# A nanobody against the tRNA-binding domain of mouse tyrosine–tRNA ligase

The nanobody covers a largely hydrophobic surface of strands and loops on the tRNA-binding domain of mouse tyrosine–tRNA ligase, interspersed with charged side chains and exposed backbone. All structures and outcomes here are computed from models of the interface, not measured.

Target sequence: IPSRLDIRVGKILSVEKHPDADSLYVEKIDVGEAEPRTVVSGLVQFVPKEELQDRLVVVLCNLKPQKMRGVDSQGMLLCASVEGVSRQVEPLDPPAGSAPGERVF

Starting nanobody: QVQLVESGGGMVQPGGSLRLSCAASGFSISGYIMSWVRRAPGKGPEWVSTISKDGSSTNYADSVKGRFTISRDNAKNTLYLQMNSLKPEDTALYYCAAYKDGDEGGHWGQGTQVTVSS

A model of the two together, with the target as the first chain:
Amino acid sequence: IPSRLDIRVGKILSVEKHPDADSLYVEKIDVGEAEPRTVVSGLVQFVPKEELQDRLVVVLCNLKPQKMRGVDSQGMLLCASVEGVSRQVEPLDPPAGSAPGERVF
Amino acid sequence: QVQLVESGGGMVQPGGSLRLSCAASGFSISGYIMSWVRRAPGKGPEWVSTISKDGSSTNYADSVKGRFTISRDNAKNTLYLQMNSLKPEDTALYYCAAYKDGDEGGHWGQGTQVTVSS
């Protein structure tokens, strides 16, 4: 992870299960760029894809693209992980009233 | 083994200040970006602030910018949040989280309660 953070609000436009990995989704996320980013996330066992569709999320954007089971991931969702019960993972919410592509500095 | 423990919460009047700490054990925070996240009653996990591994880059939610300051001391394995000009809407359970590449869930603490009320 680079020393300069680029964290943006994103909107998940589509969610599909990764073709080659049972625990991964492939998301297309509008972060305010000309084309949506492809992001791979390990949320299949935690969040139904219906709950991710159209969700506003927080995305770390300035990662080098990382191939995850043959799919380049252009960012990382920041998620909450709740302990003490079976592990629960869910994406963080951006502040109320946020718009896709909003940079947070 | 891997543990994050938040402290410094409490009850404070509007306009007051608190300093939260998050002590890590079982791993070094120097390899992680660190965040503060809060949950108000009945609400989901709201992102508050993130700081880079070496502390040189910080990001804040607009609702706290100018009032909150995130910082870290890697030698003490500790993350901080200085909260000034507190408002009732800042009332929440505050968590620290540690993230590294490929682990969107991160390591999480149990939270420290901040209550801003007359």
């Amino acid at each position: 992870i680079p020393s300069r953070l680029d964290i943006r609000v994103g909107k998940i436009l589509s969610v599909e299960k990764h073709p080659d990995a049972d625990s991964l989704y492939v998301e297309k996320i509008d972060v305010g760029e000309a084309e949506p980013r492809t992001v791979v996330s390990g949320l299949v066992q935690f969040v139904p894809k219906e709950e991710l569709q159209d969700r506003l999320v927080v995305v770390l954007c300035n990662l080098k693209p990382q191939k995850m089971r043959g799919v380049d991931s252009q960012g990382m969702l920041l998620c909450a992980s709740v302990e003490g019960v079976s592990r629960q993972v869910e994406p963080l919410d951006p502040p109320a009233g946020s718009a896709p592509g909003e940079r947070v500095f | 083994q891997v543990q994050l423990v938040e402290s410094g919460g409490g009850m404070v009047q509007p306009g007051g200040s608190l300093r939260l700490s998050c002590a890590a054990s079982g791993f070094s925070i120097s390899g992680y970006i660190m965040s503060w996240v809060r949950r108000a009653p009945g609400k989901g996990p709201e992102w508050v602030s993130t700081i880079s591994k070496d502390g040189s880059s910080t990001n804040y939610a607009d609702s706290v910018k100018g009032r909150f300051t995130i910082s870290r001391d890697n030698a003490k394995n500790t993350l901080y949040l200085q909260m000034n000009s507190l408002k009732p809407e800042d009332t929440a359970l505050y968590y620290c989280a540690a993230y590294k590449d490929g682990d969107e869930g991160g390591h999480w603490g149990q939270g420290t309660q901040v209550t801003v009320s007359s």

Numbering runs sequentially along each chain, with no antibody scheme. Each mutant is made from and compared with the working design, the best so far.

## CDR2 and the CDR3 glycines

Binder Asn59 touches target Ile7, Val104 and Phe105 and hydrogen-bonds to the Val104 backbone, while binder Gly105 grazes the region around target Ser81. Is the target predicted to be bound less tightly after p.Asn59Val with p.Gly105Phe?

No, about equally tightly, so the working design stays. Val59 loses Ile7 and the hydrogen bond, while the new phenylalanine reaches target Gly42, Leu43, Phe46 and Val89. Gains and losses may cancel.

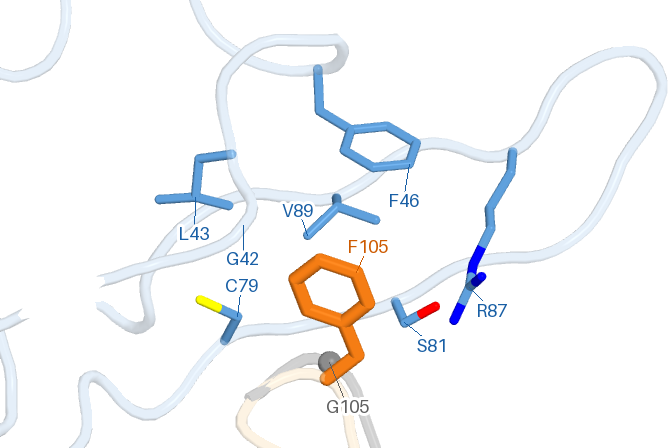
Edit p.Gly105Phe, with the old residue gray, the new orange, and target residues including Leu43, Phe46 and Val89 blue. Dashes in these pictures mark polar contacts in a single prediction; a bond that most other predictions lack is treated as absent in the text.

Binder Gly106 only brushes target Ser81 and Arg87. Does p.Gly106Asp help or harm predicted binding?

It harms it greatly. The aspartate finds no steady partner, and binder Thr50 and Ser57 lose their hold on target Leu5. The loop may need glycine's flexibility or tolerate added charge poorly.

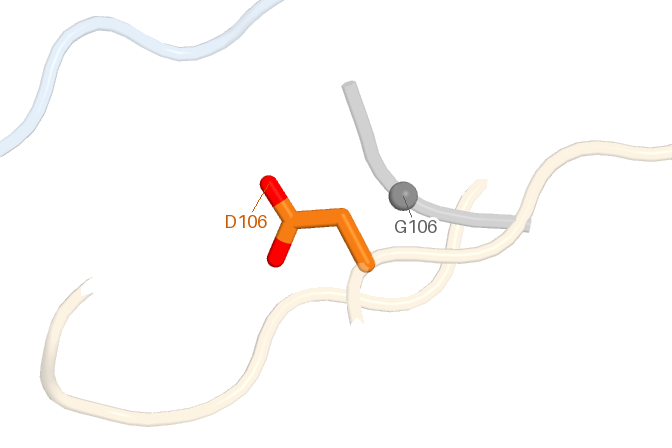
Edit p.Gly106Asp, with no target residue near enough to draw.

## The target's amino terminus and Met76 region

Binder Ile33 rests against target Ile1 and Leu5, and binder Lys53 skims Ile1. Is the mutant with p.Ile33Leu and p.Lys53Ser predicted to be better, worse or tied?

Worse. Leu33 keeps only Leu5, and Ser53 has no steady contact. Thinner coverage of the target's amino terminus is a plausible cause, though either edit could be responsible.

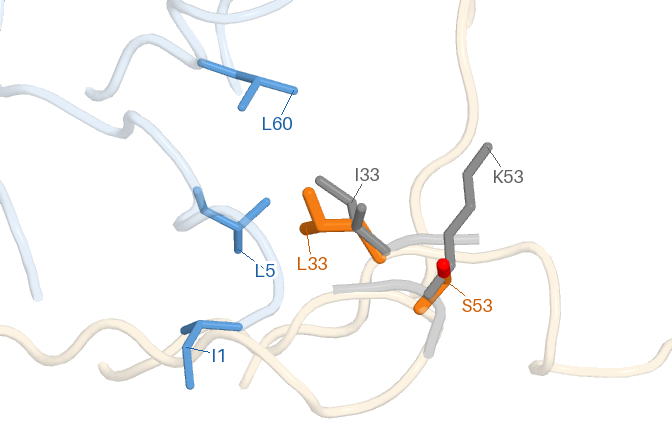
Edits p.Ile33Leu and p.Lys53Ser with target Ile1, Leu5 and Leu60.

Binder Gly31 has no steady contact, whereas binder Glu104 touches target Ser41, Met76 and Cys79 and hydrogen-bonds to the backbones of Gly42 and Cys79. Is the mutant with p.Gly31His and p.Glu104Asp expected to bind worse than the working design?

Yes, far worse. The nanobody cannot be placed reliably, leaving no contacts to interpret. Aspartate's shorter reach may matter, but the histidine cannot be excluded.

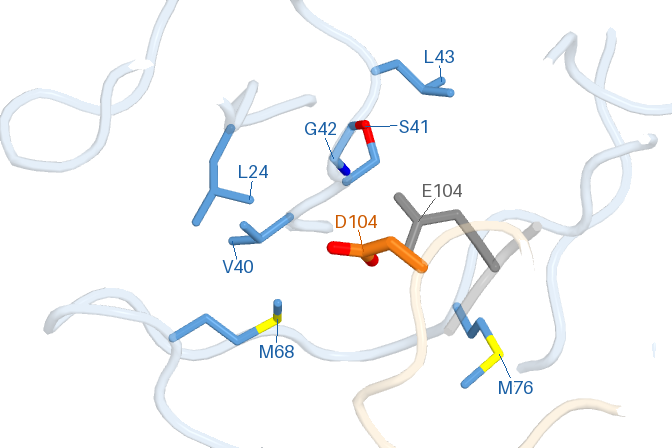
Edit p.Glu104Asp near target Ser41, Gly42 and Met76.

Binder Asp101 lightly touches target Ile1, Leu63, Gln66 and Met76, and binder Gly102 grazes Met76. Will modelled binding be less tight after p.Asp101Phe with p.Gly102Ile?

Yes, much less tight. No trustworthy binding arrangement emerges. Adjacent bulky hydrophobic side chains might distort CDR3.

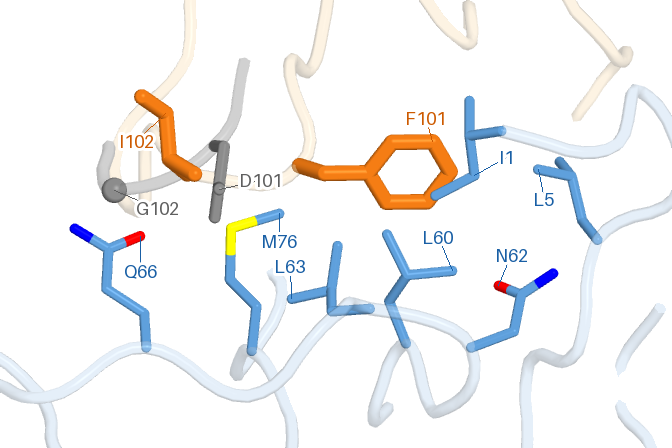
Edits p.Asp101Phe and p.Gly102Ile near target Leu63, Gln66 and Met76.

## Along CDR3 and the target's carboxyl terminus

Binder Gly105 makes glancing contact with target Cys79, Ala80, Ser81, Arg87 and Val89. Does p.Gly105Phe alone help or harm predicted binding?

Neither, really, and it is not kept. The ring meets target Gly42, Leu43, Phe46, Cys79, Arg87 and Val89, but binder Tyr99 and Glu104 lose packing against Cys79. It seems to gain at its neighbours' expense.

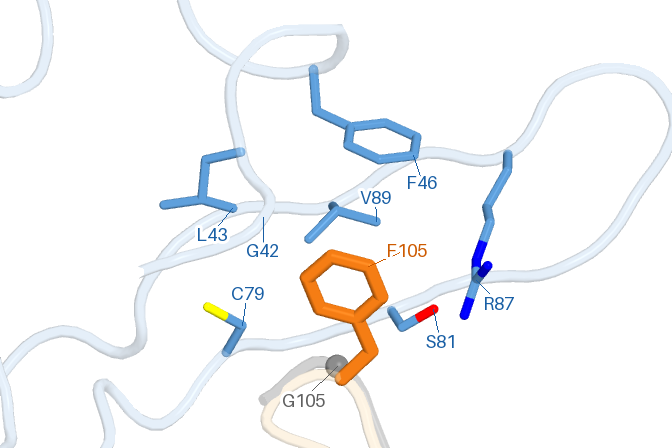
Edit p.Gly105Phe near target Phe46, Cys79 and Val89.

Binder Asn59 hydrogen-bonds to the target's Val104 backbone, and binder Asp101 sits loosely by target Gln66. Do p.Asn59Phe and p.Asp101Phe together give a better, worse or tied prediction?

A worse one. Phe59 touches target Leu5, Ile7 and Val104 without the hydrogen bond, and Phe101 meets target Gln66 and Met68. Binder Thr50 and Ser57 let go of Leu5, suggesting that a ring crowds CDR2, though neither edit is isolated.

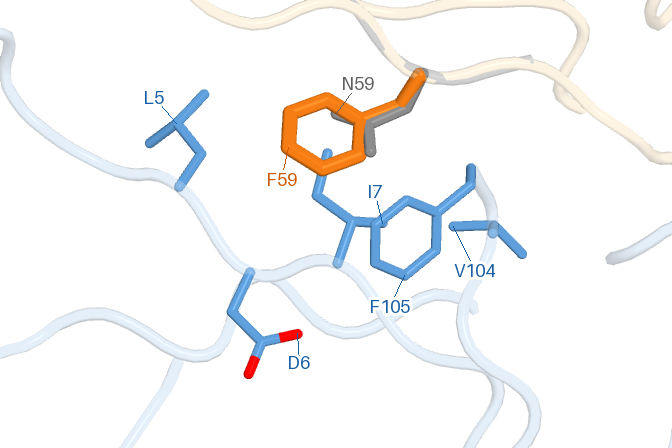
Edit p.Asn59Phe near target Leu5, Ile7 and Val104.

Binder Lys100 hardly reaches target Ile1 and Met76. Is the p.Lys100Tyr mutant predicted to bind worse than the working design?

Yes, far worse. Tyrosine merely grazes Met76, while the binder loses contacts with target Leu5 and Val58. Local contacts do not explain so large a drop.

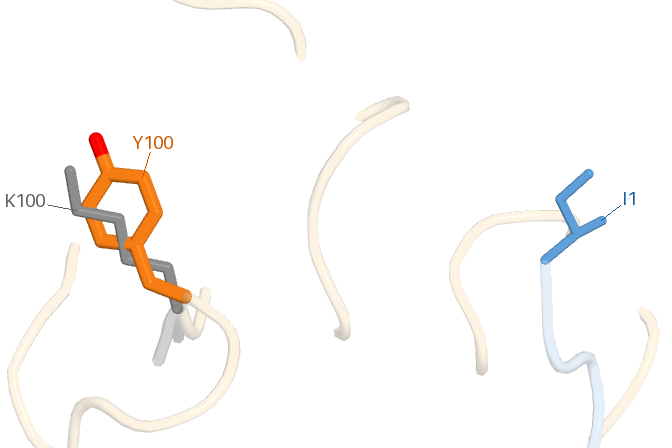
Edit p.Lys100Tyr with target Ile1.

Binder Asp101 brushes target Leu63 and Gln66, as binder Gly105 does target Arg87 and Val89. Is binding expected to loosen after p.Asp101Tyr with p.Gly105Phe?

Yes, it is. Tyr101 lies against Leu63 and Gln66 and hydrogen-bonds to Gln66 and the target's Lys64 backbone, while the phenylalanine meets target Phe46, Arg87 and Val89. Since p.Gly105Phe alone ties, suspicion falls on replacing Asp101, despite the added bonds.

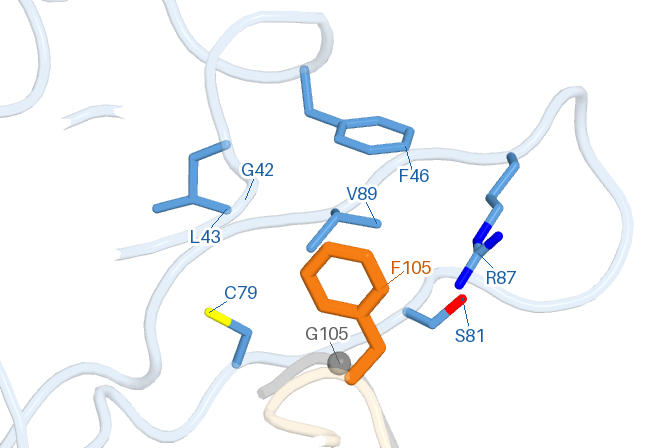
Edit p.Gly105Phe near target Phe46, Arg87 and Val89.

Binder Asn59 lies against target Ile7, Val104 and Phe105, and binder Gly102 just reaches target Met76. Does p.Asn59Val with p.Gly102Tyr help or harm predicted binding?

It helps, and both edits enter the working design. Val59 touches target Leu5, Val104 and Phe105. Tyr102 covers target Leu63 and Gln66 and hydrogen-bonds to the Lys64 backbone. Tyr101 reaches the same patch, but doing so from position 102 preserves binder Asp101, which may matter. This mutant alone cannot divide the credit.

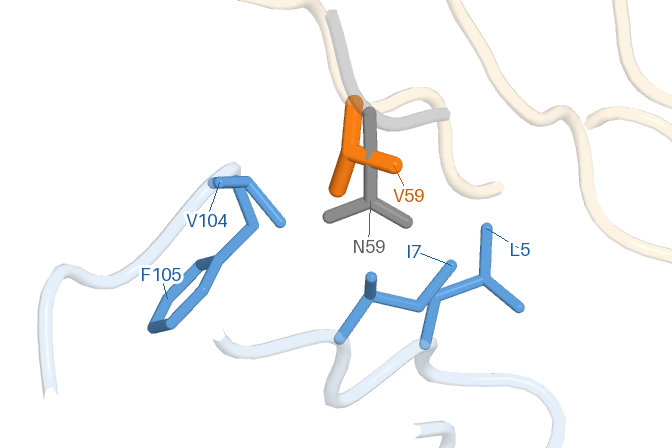
Edit p.Asn59Val with target Leu5, Ile7, Val104 and Phe105.

Binder Val59 now sits among target Leu5, Val104 and Phe105. Is the reversion p.Val59Asn predicted to be better, worse or tied?

Worse, so valine stays. Asparagine regains target Ile7 and the Val104 backbone bond but surrenders valine's contacts. Compact hydrophobic packing seems worth more than that bond, at least alongside binder Tyr102; with p.Gly105Phe on the starting design, valine brings no evident gain.

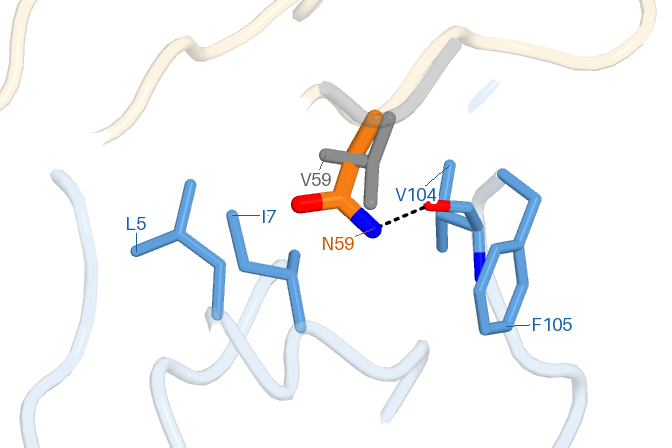
Edit p.Val59Asn with target Leu5, Ile7, Val104 and Phe105.

Binder Thr58 has no steady contact, and binder Gly105 now hydrogen-bonds through its backbone to target Ser81. Is the mutant with p.Thr58Lys and p.Gly105Phe modelled as binding worse?

No, slightly better, and both edits are kept. Lys58 only grazes target Phe105, while the binder's new ring meets target Gly42, Phe46, Ser81 and Val89. That packing may help, but given the earlier ties, the lysine or the changed background could also be responsible.

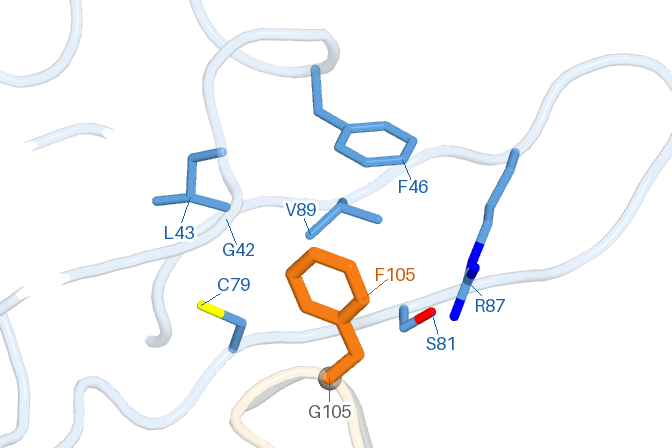
Edit p.Gly105Phe near target Gly42, Phe46, Ser81 and Val89.

## Around target Leu5, Leu63 and Cys79

Binder Val59 contacts target Leu5, Val104 and Phe105. Will predicted binding be less tight after p.Val59Trp?

Yes, far less tight. Tryptophan keeps those partners and adds hydrogen bonding to the target's Phe105 backbone, but binder Thr50 and Ser52 lose Leu5, and binder Trp47 loses target Val58. As with phenylalanine here, bulk may displace the neighbours.

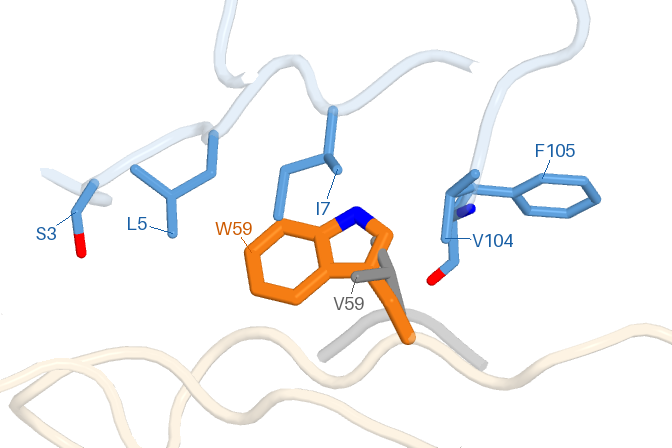
Edit p.Val59Trp near target Leu5, Val104 and Phe105.

Binder Ser52 touches target Leu5, while binder Tyr99 rests on target Met76 and Leu78 and hydrogen-bonds to the Cys79 backbone. Does p.Ser52Leu with p.Tyr99Leu help or harm computed binding?

It harms it severely, and no reliable complex is predicted. Leu99 lacks tyrosine's hydroxyl, and Leu52 might crowd Leu5, but their effects cannot be separated.

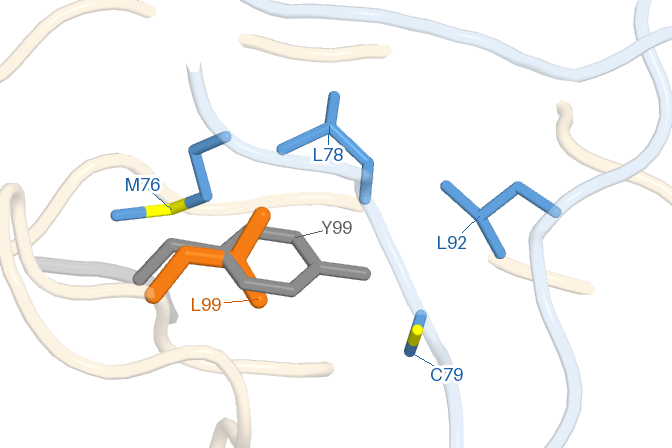
Edit p.Tyr99Leu near target Met76, Leu78 and Cys79.

Binder Asp101 now touches target Leu63, and binder Glu104 engages target Gly42, Met76 and Cys79. Is the prediction for p.Asp101Pro with p.Glu104Asp better, worse or tied?

Worse. Proline retains Leu63. Asp104 keeps the Gly42 hydrogen bond and touches target Ser41, but loses Met76 and Cys79, including the backbone pairing. Aspartate may be too short to span both sites, although proline could also reshape the loop.

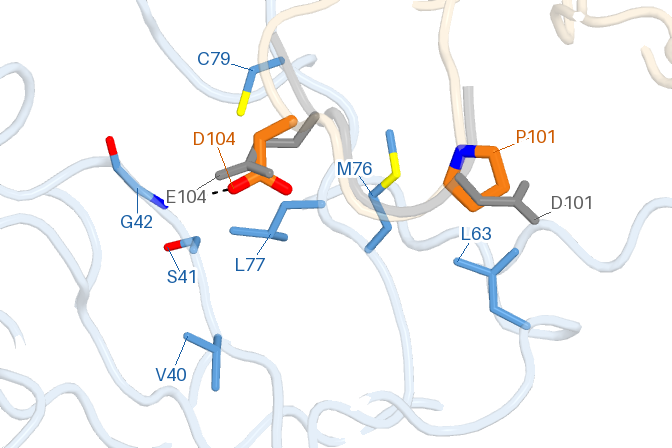
Edits p.Glu104Asp and p.Asp101Pro near target Gly42, Leu63, Met76 and Cys79.

Binder Ile33 now only skims target Leu5 and Leu60. Is the p.Ile33Tyr mutant expected to bind worse than the working design?

No, slightly better, and the edit is kept. Tyrosine settles against target Leu5, Leu60 and Leu63 and hydrogen-bonds to Asn62. Its ring probably fills space among the leucines, while its hydroxyl suits their polar neighbour.

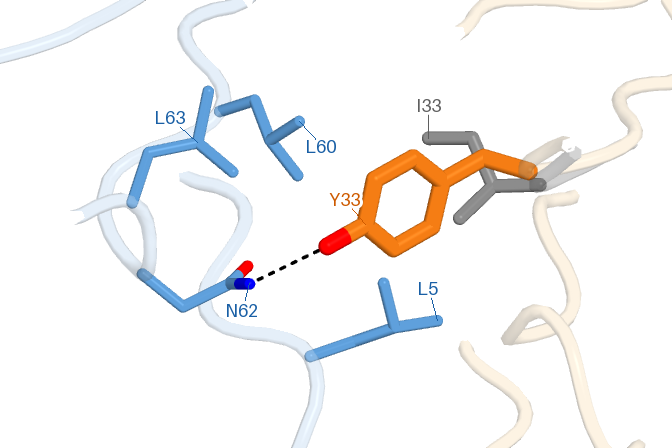
Edit p.Ile33Tyr with target Leu5, Leu60, Asn62 and Leu63.

## The whole interface

The best design carries p.Ile33Tyr, p.Thr58Lys, p.Asn59Val, p.Gly102Tyr and p.Gly105Phe. It is predicted to bind far better than the start, with a confidently modelled interface.

Final nanobody: QVQLVESGGGMVQPGGSLRLSCAASGFSISGYYMSWVRRAPGKGPEWVSTISKDGSSKVYADSVKGRFTISRDNAKNTLYLQMNSLKPEDTALYYCAAYKDYDEFGHWGQGTQVTVSS

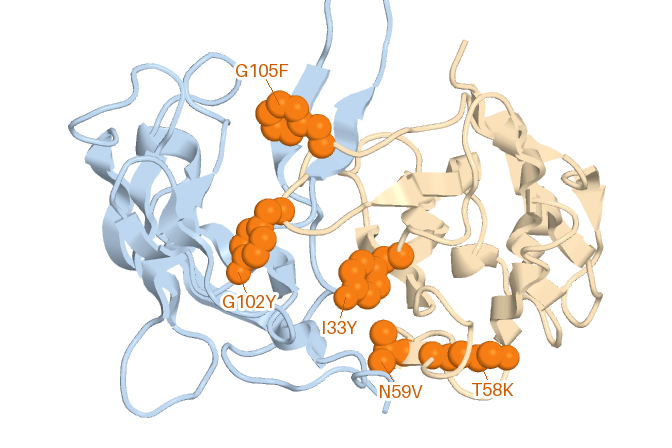
The final complex, with the target pale blue, the binder pale orange and the changed side chains as orange spheres.

In the models, the binder's framework supplies a base that no edit tests. Val37, Pro45, Trp47 and Trp108 gather around target Leu92, and binder Arg39 forms a salt bridge with target Glu90.

On that base, the predictions favor compact, hydrophobic valine at binder position 59 and tyrosines at 33 and 102, which combine packing around target Leu63 with hydrogen bonds. Binder Phe105, beside target Phe46, offers a slight gain only as tested with Lys58. The predictions also favor retaining binder Lys100, Asp101 and Gly106 and, on evidence from paired edits, Tyr99 and Glu104, which hydrogen-bond to the target's backbone.

They disfavor aromatic bulk at binder positions 59, 100 and 101, aspartate at 106, and probably a shorter acid at 104. Added contacts seem to pay only when the existing hold around target Leu5 and Cys79 largely survives.